# Shaping a nanobody against a YgiT-type zinc finger protein

The nanobody covers a surface made of cysteine-bearing loops, short strands and the adjoining face of a helix on a bacterial YgiT-type zinc finger domain-containing protein. All structures and outcomes here are computed predictions, plausible but untested by experiment.

Target sequence: MKITKSHNLCPLCGGTKKKGKTIFAVDLGFGVVVVREVPATVCSQCGADWIGDSVAKKLEKIVEEARKRHNLVEVMSLSK

Starting nanobody: QVQLQESGGGLVQAGSSLRLACAATGSTFFIRNMGWYRQAPGKQRGMVAIINSSGRTYYADSVKGRFTISRDNAKNTVYLQMNSLKPEDTATYYCHAQRGGIFSDDDPAYRYWGQGTQVTVSS

The two are predicted to dock like this:
Amino acid sequence: MKITKSHNLCPLCGGTKKKGKTIFAVDLGFGVVVVREVPATVCSQCGADWIGDSVAKKLEKIVEEARKRHNLVEVMSLSK
Amino acid sequence: QVQLQESGGGLVQAGSSLRLACAATGSTFFIRNMGWYRQAPGKQRGMVAIINSSGRTYYADSVKGRFTISRDNAKNTVYLQMNSLKPEDTATYYCHAQRGGIFSDDDPAYRYWGQGTQVTVSS
């Protein structure tokens, strides 16, 4: 059970993990980017979350584009 | 790589307060979950408090109402405010961080630990 085979148990608190949504935010110095409705695995007990590889790559590209725009605040949703 | 450095431990009397700090340095961009664990001699390491990237917190039953976890994003630092300390809180306290974003949520390469800071509460 301590090995990495259990998909639904949180390694931090022992609670249940389920598919859900989270928020990704980063301060770029000149501005802030907030991305809502980010697909993640979320522990229902402690709120810890994990973002998978394909979503993380998408977030990296969003941040790269935001660096070019230099807006003070950007807020967006991956569900739209 | 992420490096974690704890500070703030010490010897205090029961009923006292103490604040632990854990500074994170290195590649902190994808750190999603941070927390505090503790281990007393002869015991297993146990979760004390967890804080996620959105500021949501979770506490072990034994510390609820007495301990508060928080973070300062500008300093990449997580804190544990410990109030109403009891002798049973005596332990080595470890800062923990978990990076997400690329691979498995359980991969040990994405979990980081500090070296620990001792908290001793005398009766």
């Amino acid at each position: 059970m301590k090995i990495t085979k259990s998909h639904n148990l949180c390694p931090l608190c022992g609670g249940t993990k389920k598919k859900g949504k989270t928020i990704f935010a980063v301060d770029l110095g000149f501005g802030v980017v907030v991305v809502r409705e980010v697909p993640a695995t979320v522990c229902s007990q402690c709120g810890a979350d994990w973002i998978g590889d394909s979503v993380a790559k998408k977030l990296e590209k969003i941040v790269e584009e935001a660096r070019k725009r230099h807006n003070l605040v950007e807020v967006m949703s991956l569900s739209k | 790589q992420v490096q974690l450095q704890e500070s703030g431990g010490g010897l205090v009397q029961a009923g006292s307060s103490l604040r632990l700090a854990c500074a994170a340095t290195g590649s902190t961009f994808f750190i999603r979950n941070m927390g505090w664990y503790r281990q007393a001699p002869g015991k297993q390491r146990g979760m004390v408090a967890i804080i996620n990237s959105s500021g949501r917190t979770y506490y072990a039953d034994s510390v609820k109402g007495r301990f508060t976890i928080s973070r300062d994003n500008a300093k990449n630092t997580v804190y544990l405010q410990m109030n109403s300390l009891k002798p049973e809180d005596t332990a080595t306290y470890y800062c923990h961080a978990q990076r997400g974003g690329i691979f498995s949520d359980d991969d040990p390469a994405y979990r980081y630990w500090g070296q620990g800071t001792q908290v001793t509460v005398s009766s």

Numbering is sequential along each chain, not an antibody scheme. Initially, the binder's CDR1 lays F29 and F30 against target F24, while its R32 forms a salt bridge with target D49. CDR2 covers target S44 to G47, and CDR3 runs along target W50 to D53. Each trial modifies the best design so far, called the template.

## CDR3 and CDR2 on either side of target W50

Trial 1 combines G101Y and I102L, and the design is predicted to bind more tightly. The new tyrosine rests on target A56, and the leucine on target W50. The backbone hydrogen bond to target I51 passes from binder position 101 to G100 and L102, while position 102 gives up its bond to target D53. Extra nonpolar contact with backbone pairing preserved probably helps, though neither substitution is tested alone. Both enter the template.

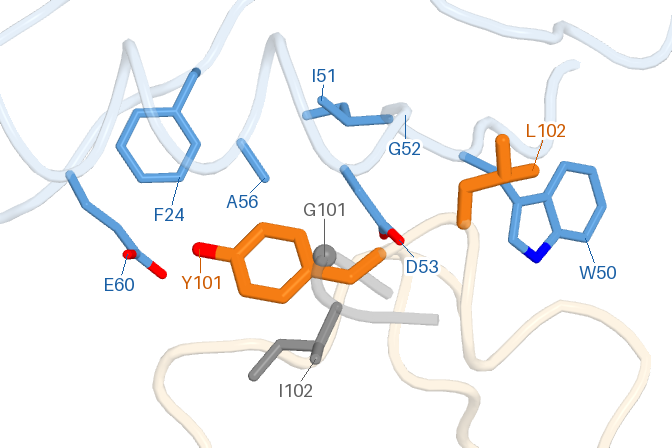
G101Y and I102L near target W50, I51 and A56, with the old binder overlaid on the new pose, old side chains gray, new ones orange and target residues blue. Dashes in these pictures mark polar contacts in a single prediction; some don't hold up in repeat predictions, and the text doesn't count them.

With Y58H in trial 2, predicted affinity is higher. The tyrosine lies against target C13, Q45 and C46 and hydrogen-bonds to Q45. Histidine leaves C13, keeps the other two neighbors and bonds to the Q45 backbone. The smaller polar ring may fit this loop better, and it is carried forward.

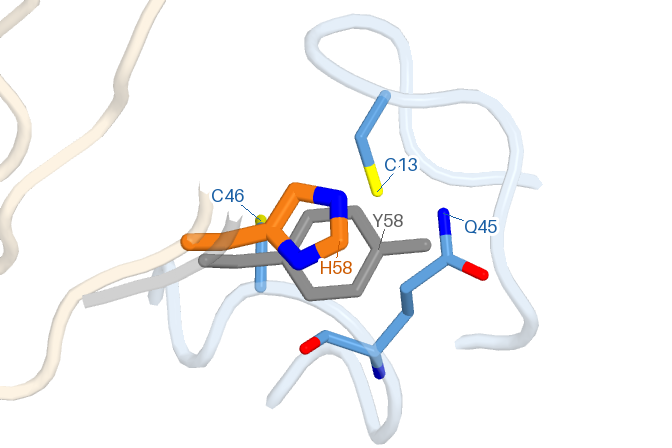
Y58H beside target C13, Q45 and C46.

Trial 3 pairs S54E with Q98D, and predicted binding is much weaker. Where serine only grazes the target, glutamate hydrogen-bonds to target T22 and the I23 backbone. Aspartate keeps glutamine's hydrogen bond and packing with target W50. However, binder F30 loses target I51, and binder L102 loses target G52. The cost of partly burying new charges may outweigh the added bonds.

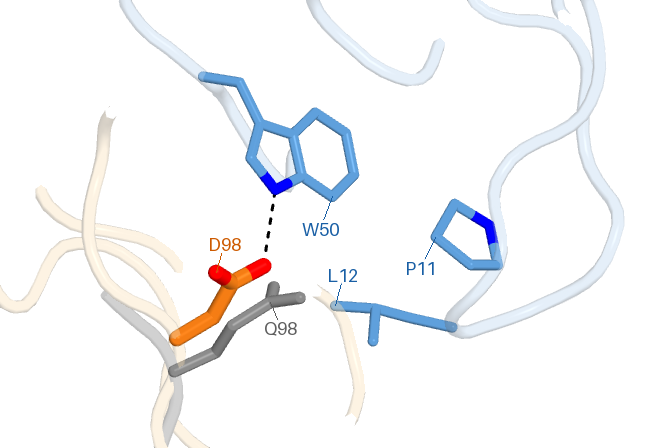
Q98D beside target P11, L12 and W50.

Trial 4 introduces G100L, D105P and D106S, giving far lower predicted affinity. No reliable bound arrangement emerges, so only the old contacts offer clues. Binder G100 pairs with the target I51 backbone, D105 forms a salt bridge to target K17, and D106 is peripheral. Leucine could crowd the pairing, and proline cannot supply the charge.

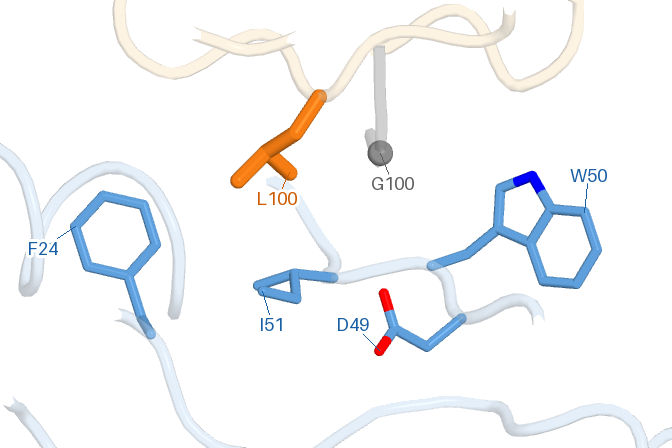
G100L near target F24, D49, W50 and I51.

Q98D alone, in trial 5, is predicted to bind much more weakly. The shorter side chain loses glutamine's hydrogen bond to target W50 and only skims the ring, while binder L102 stops packing against target W50 and G52. In this template, aspartate appears to support the loop poorly.

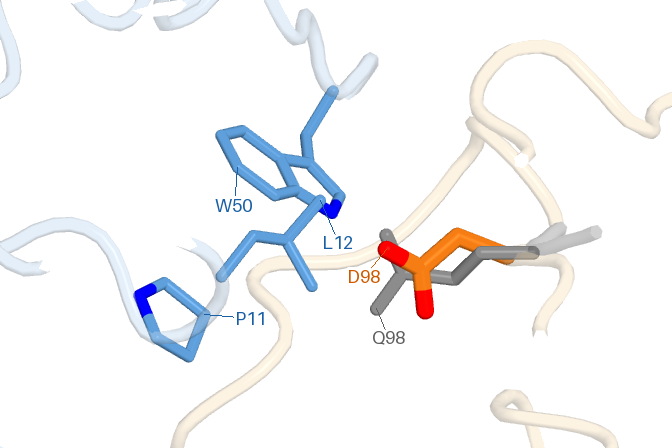
Q98D with target P11, L12 and W50.

## CDR1 and the contacts around the cysteine loops

In trial 6, F30G and Q98A make predicted binding far weaker. The binder cannot be placed with confidence. Glycine removes a ring that sits among target F24, I51, A56 and L59, and alanine cannot reproduce glutamine's hydrogen bond to target W50. Either loss could matter.

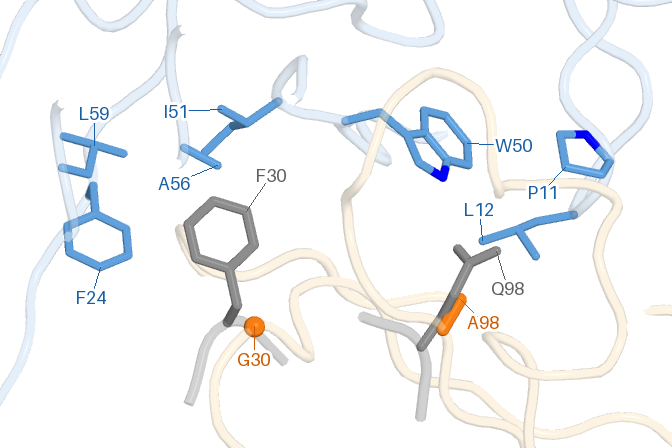
F30G and Q98A with target F24, W50, I51, A56 and L59.

Predicted affinity is much lower with trial 7's H58D, D106E and R111L. Again there is no dependable pose. Binder positions 106 and 111 have only marginal contact near target P11, so replacing the histidine against target Q45 and C46 with an acid is a plausible, unproven cause.

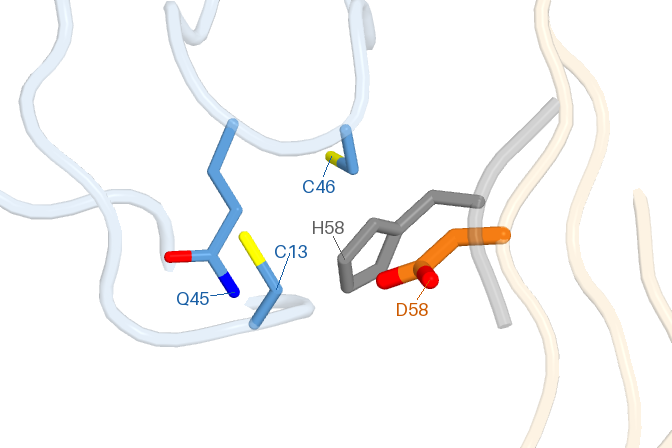
H58D near target C13, Q45 and C46.

Trial 8 isolates D105P, which is predicted to bind far more weakly. Proline keeps contact with target W50 and adds target P11, but the salt bridge to target K17 disappears. Binder F30 also leaves target F24 and I51. Lost charge and a stiffer backbone may both contribute.

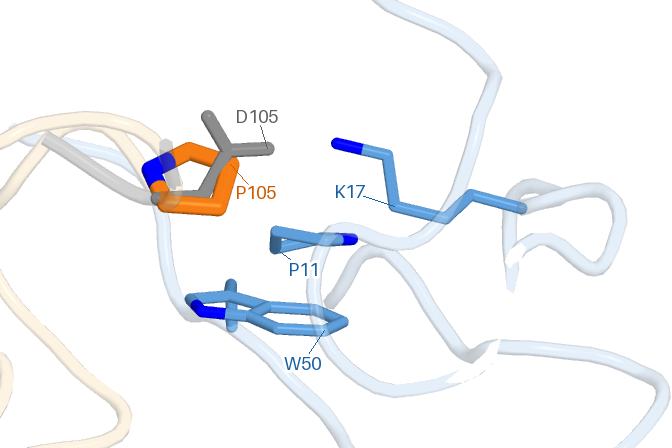
D105P among target P11, K17 and W50.

Trial 9 makes the substitution T28I, and predicted binding is much weaker. Neither side chain has a lasting contact with the target, so direct contacts do not explain this. Binder Q98 loses its hydrogen bond to target W50 and the CDR1 phenylalanines rearrange, suggesting an indirect effect.

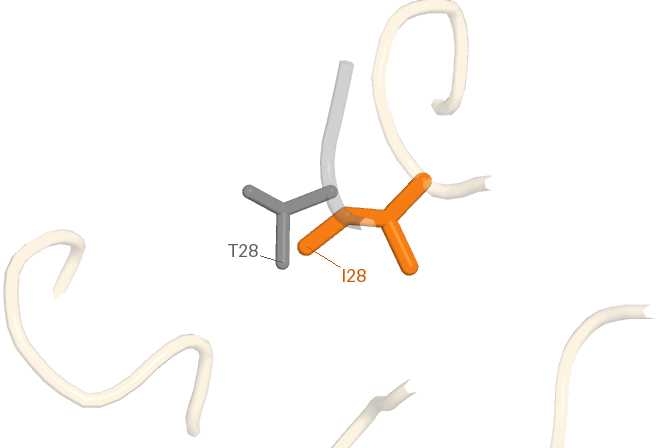
T28I, with no target residue near enough to draw.

## CDR3 and CDR1 around target F24 and I51

Trial 10 brings together Q98D, R99S and F103K, and the result is predicted to bind much more tightly. Binder D98 holds target W50 as glutamine does and also reaches target L12. Serine gives up arginine's faint contact with W50, and lysine, like phenylalanine, only brushes target D53. Elsewhere, binder Y101 takes over target F24 and I51 from binder F30, and binder Y37 settles against target L12.

Because Q98D alone is unfavorable, one or both companion substitutions probably let CDR3 sit differently. A substitution's value can depend on neighbors that hardly meet the target. All three join the template.

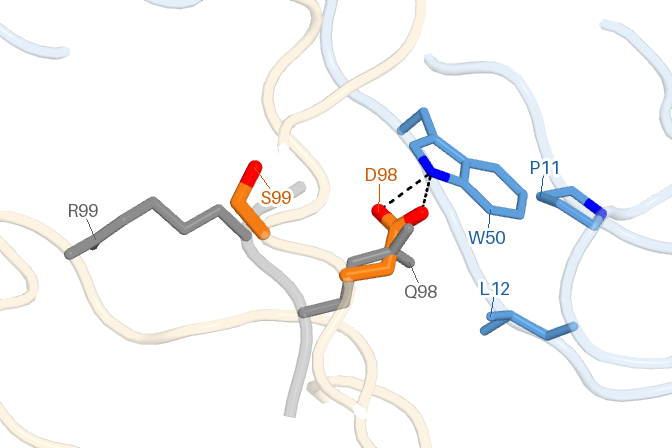
Q98D and R99S near target P11, L12 and W50.

With F29T and K103L in trial 11, predicted affinity is far lower. Phenylalanine lies against target F24 and E60, whereas threonine scarcely reaches target F24 and V26. Binder position 103 stays marginal, and binder Y101 loses target F24. The missing aromatic surface seems the likelier cause.

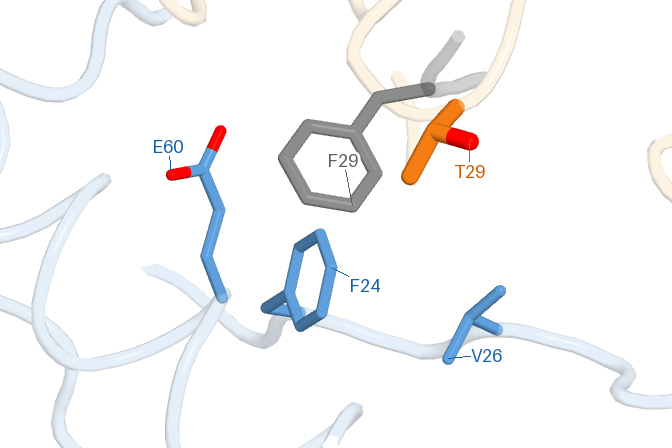
F29T beside target F24, V26 and E60.

Trial 12 tests N52S with L102F, and predicted binding is much weaker. Serine still touches target G47 but lacks asparagine's hydrogen bond to its backbone. Phenylalanine stays on target W50 but leaves G52, and its backbone bond moves from target I51 to D53. The larger ring may push CDR3 out of register.

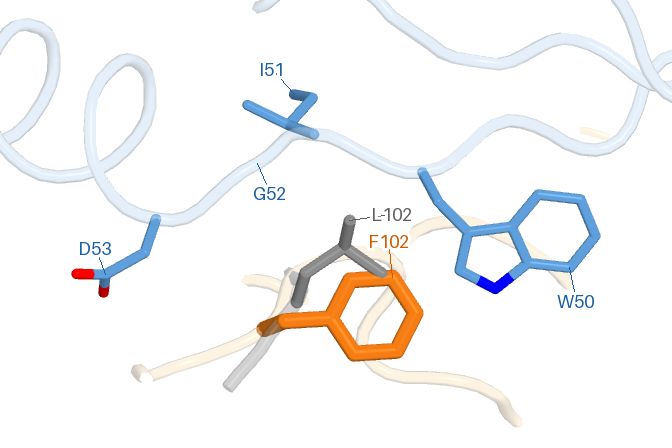
L102F along target W50, I51, G52 and D53.

The trial 13 design, carrying R32G, L102H and S104V, is predicted to bind far more weakly. Glycine erases arginine's salt bridge to target D49, its hydrogen bonds to target T22 and I23, and its packing against target I51. Histidine loses leucine's hold on target W50 and the I51 backbone, while valine makes no lasting contact. The binder shifts, probably because both loops lose anchors.

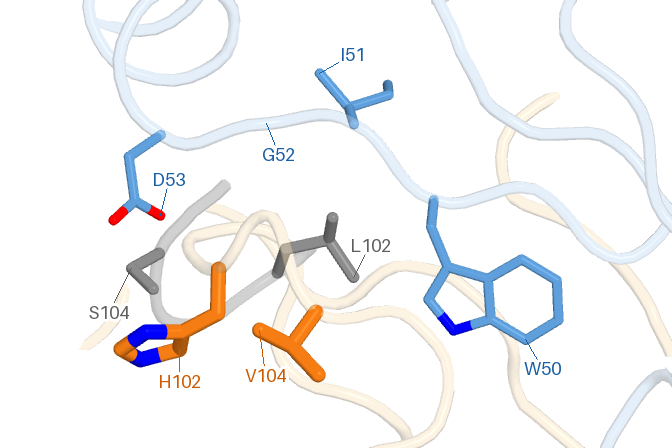
L102H and S104V near target W50 to D53.

Y101L and S104T, in trial 14, give much lower predicted affinity. Tyrosine spans target F24 and I51, but leucine only skims target W50, I51 and A56. Threonine loses a faint contact with target D53. Hydrophobicity alone seems insufficient at binder position 101, where the ring's reach may matter.

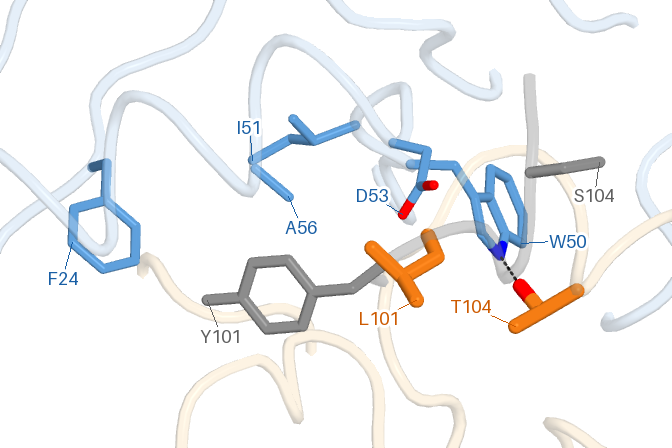
Y101L and S104T with target F24, I51, D53 and A56.

## CDR2 and CDR3 along target G47 to D53

Trial 15 combines S53K, L102I and D105S, and predicted binding is far weaker. Isoleucine keeps the backbone bond to target I51 but loses leucine's packing against target W50 and G52, perhaps because it branches closer to the backbone. Serine drops aspartate's bond to the target D53 backbone, and lysine finds no stable partner at an already marginal site. Binder Y101 also leaves target F24 and I51.

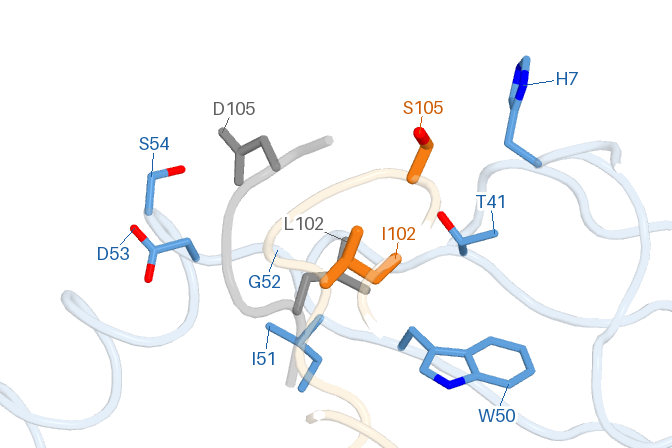
L102I and D105S near target W50, I51, G52 and D53.

For I50Y with D98I in trial 16, predicted affinity is much lower. The model finds no convincing complex. Tyrosine may be too large for binder I50's place against target L12 and C46, and an isoleucine side chain cannot replace aspartate's hydrogen bond to target W50.

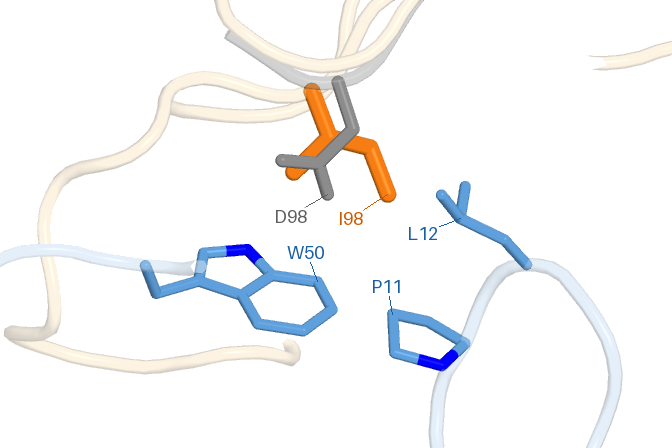
D98I beside target P11, L12 and W50.

Trial 17 makes F29I, Y101E and R111K, and the design is predicted to bind much more weakly. Binder position 29 trades target F24 and E60 for V26, and lysine loses arginine's contact with target P11. Glutamate abandons tyrosine's site on target F24 and I51 for G52 and the D53 backbone. This puts it near the negative side chain of target D53, where repulsion is likely.

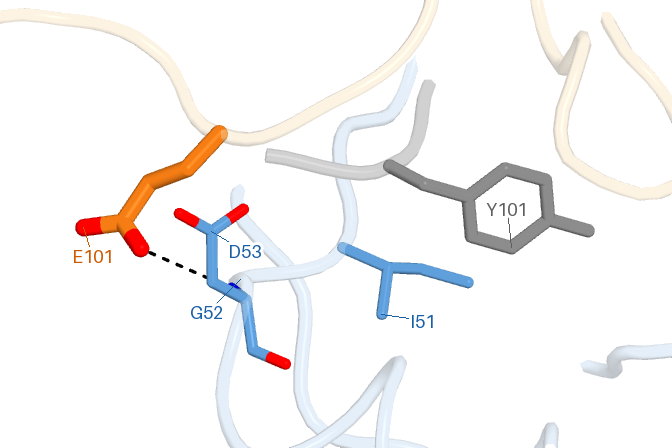
Y101E near target I51, G52 and D53, with the old binder overlaid on the new pose.

In trial 18, N52M, G100Q and Y101P leave predicted binding far weaker. The binder docks differently. Methionine lies against target L12, A48 and W50 instead of bonding to G47, glutamine's backbone bonds to target T41 rather than I51, and proline only grazes T41. Losing the original hydrogen bonds along with the tyrosine ring plausibly undoes the pose.

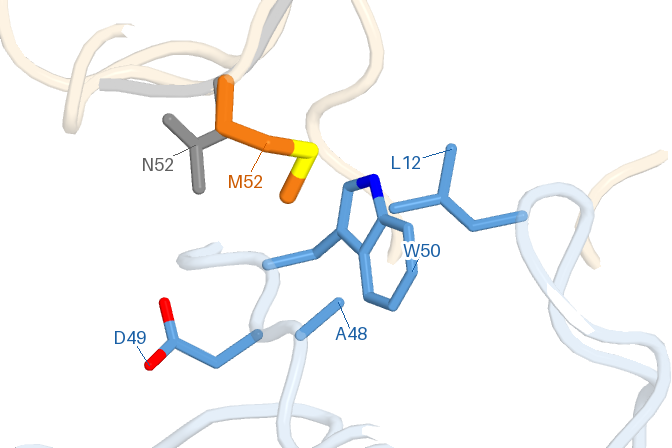
N52M near target L12, A48, D49 and W50, with the old binder overlaid on the new pose.

## The whole interface

The best design is that of trial 10, carrying Y58H, Q98D, R99S, G101Y, I102L and F103K. Its interface is modelled with confidence, and it is predicted to bind much more tightly than the starting nanobody.

Final sequence: QVQLQESGGGLVQAGSSLRLACAATGSTFFIRNMGWYRQAPGKQRGMVAIINSSGRTHYADSVKGRFTISRDNAKNTVYLQMNSLKPEDTATYYCHADSGYLKSDDDPAYRYWGQGTQVTVSS

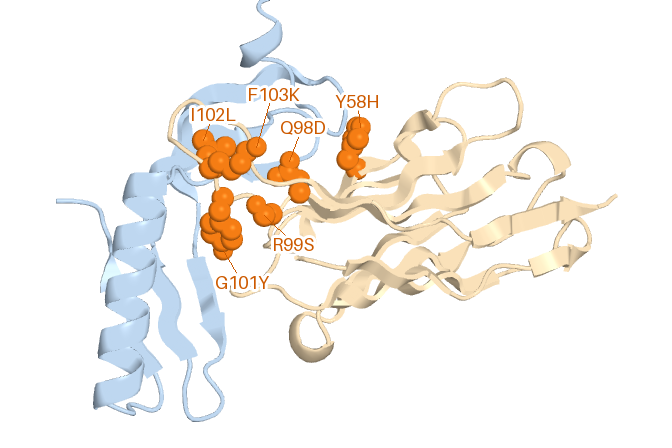
The final complex, with the target pale blue, the binder pale orange and side chains that differ from the start as orange spheres.

The predictions favor a binder that pairs its backbone with target I51, through G100 and L102, and covers the surrounding nonpolar surface. That means aromatic rings at binder positions 29 and 101 for target F24, leucine at 102 for target W50, and a moderately sized aliphatic residue at 50 for target L12 and C46.

The favored polar partners are binder R32 for target D49, N52 for the target G47 backbone, H58 beside target Q45, and an aspartate at binder position 105. Binder position 98 prefers a hydrogen-bonding partner for target W50, with aspartate favored only alongside R99S and F103K.

The predictions argue against proline at binder position 105 and isoleucine at 28. Less certainly, since these substitutions come in groups, they also disfavor bulk at binder position 100, an acid at 101 near target D53, and trimming the side chains that anchor CDR1.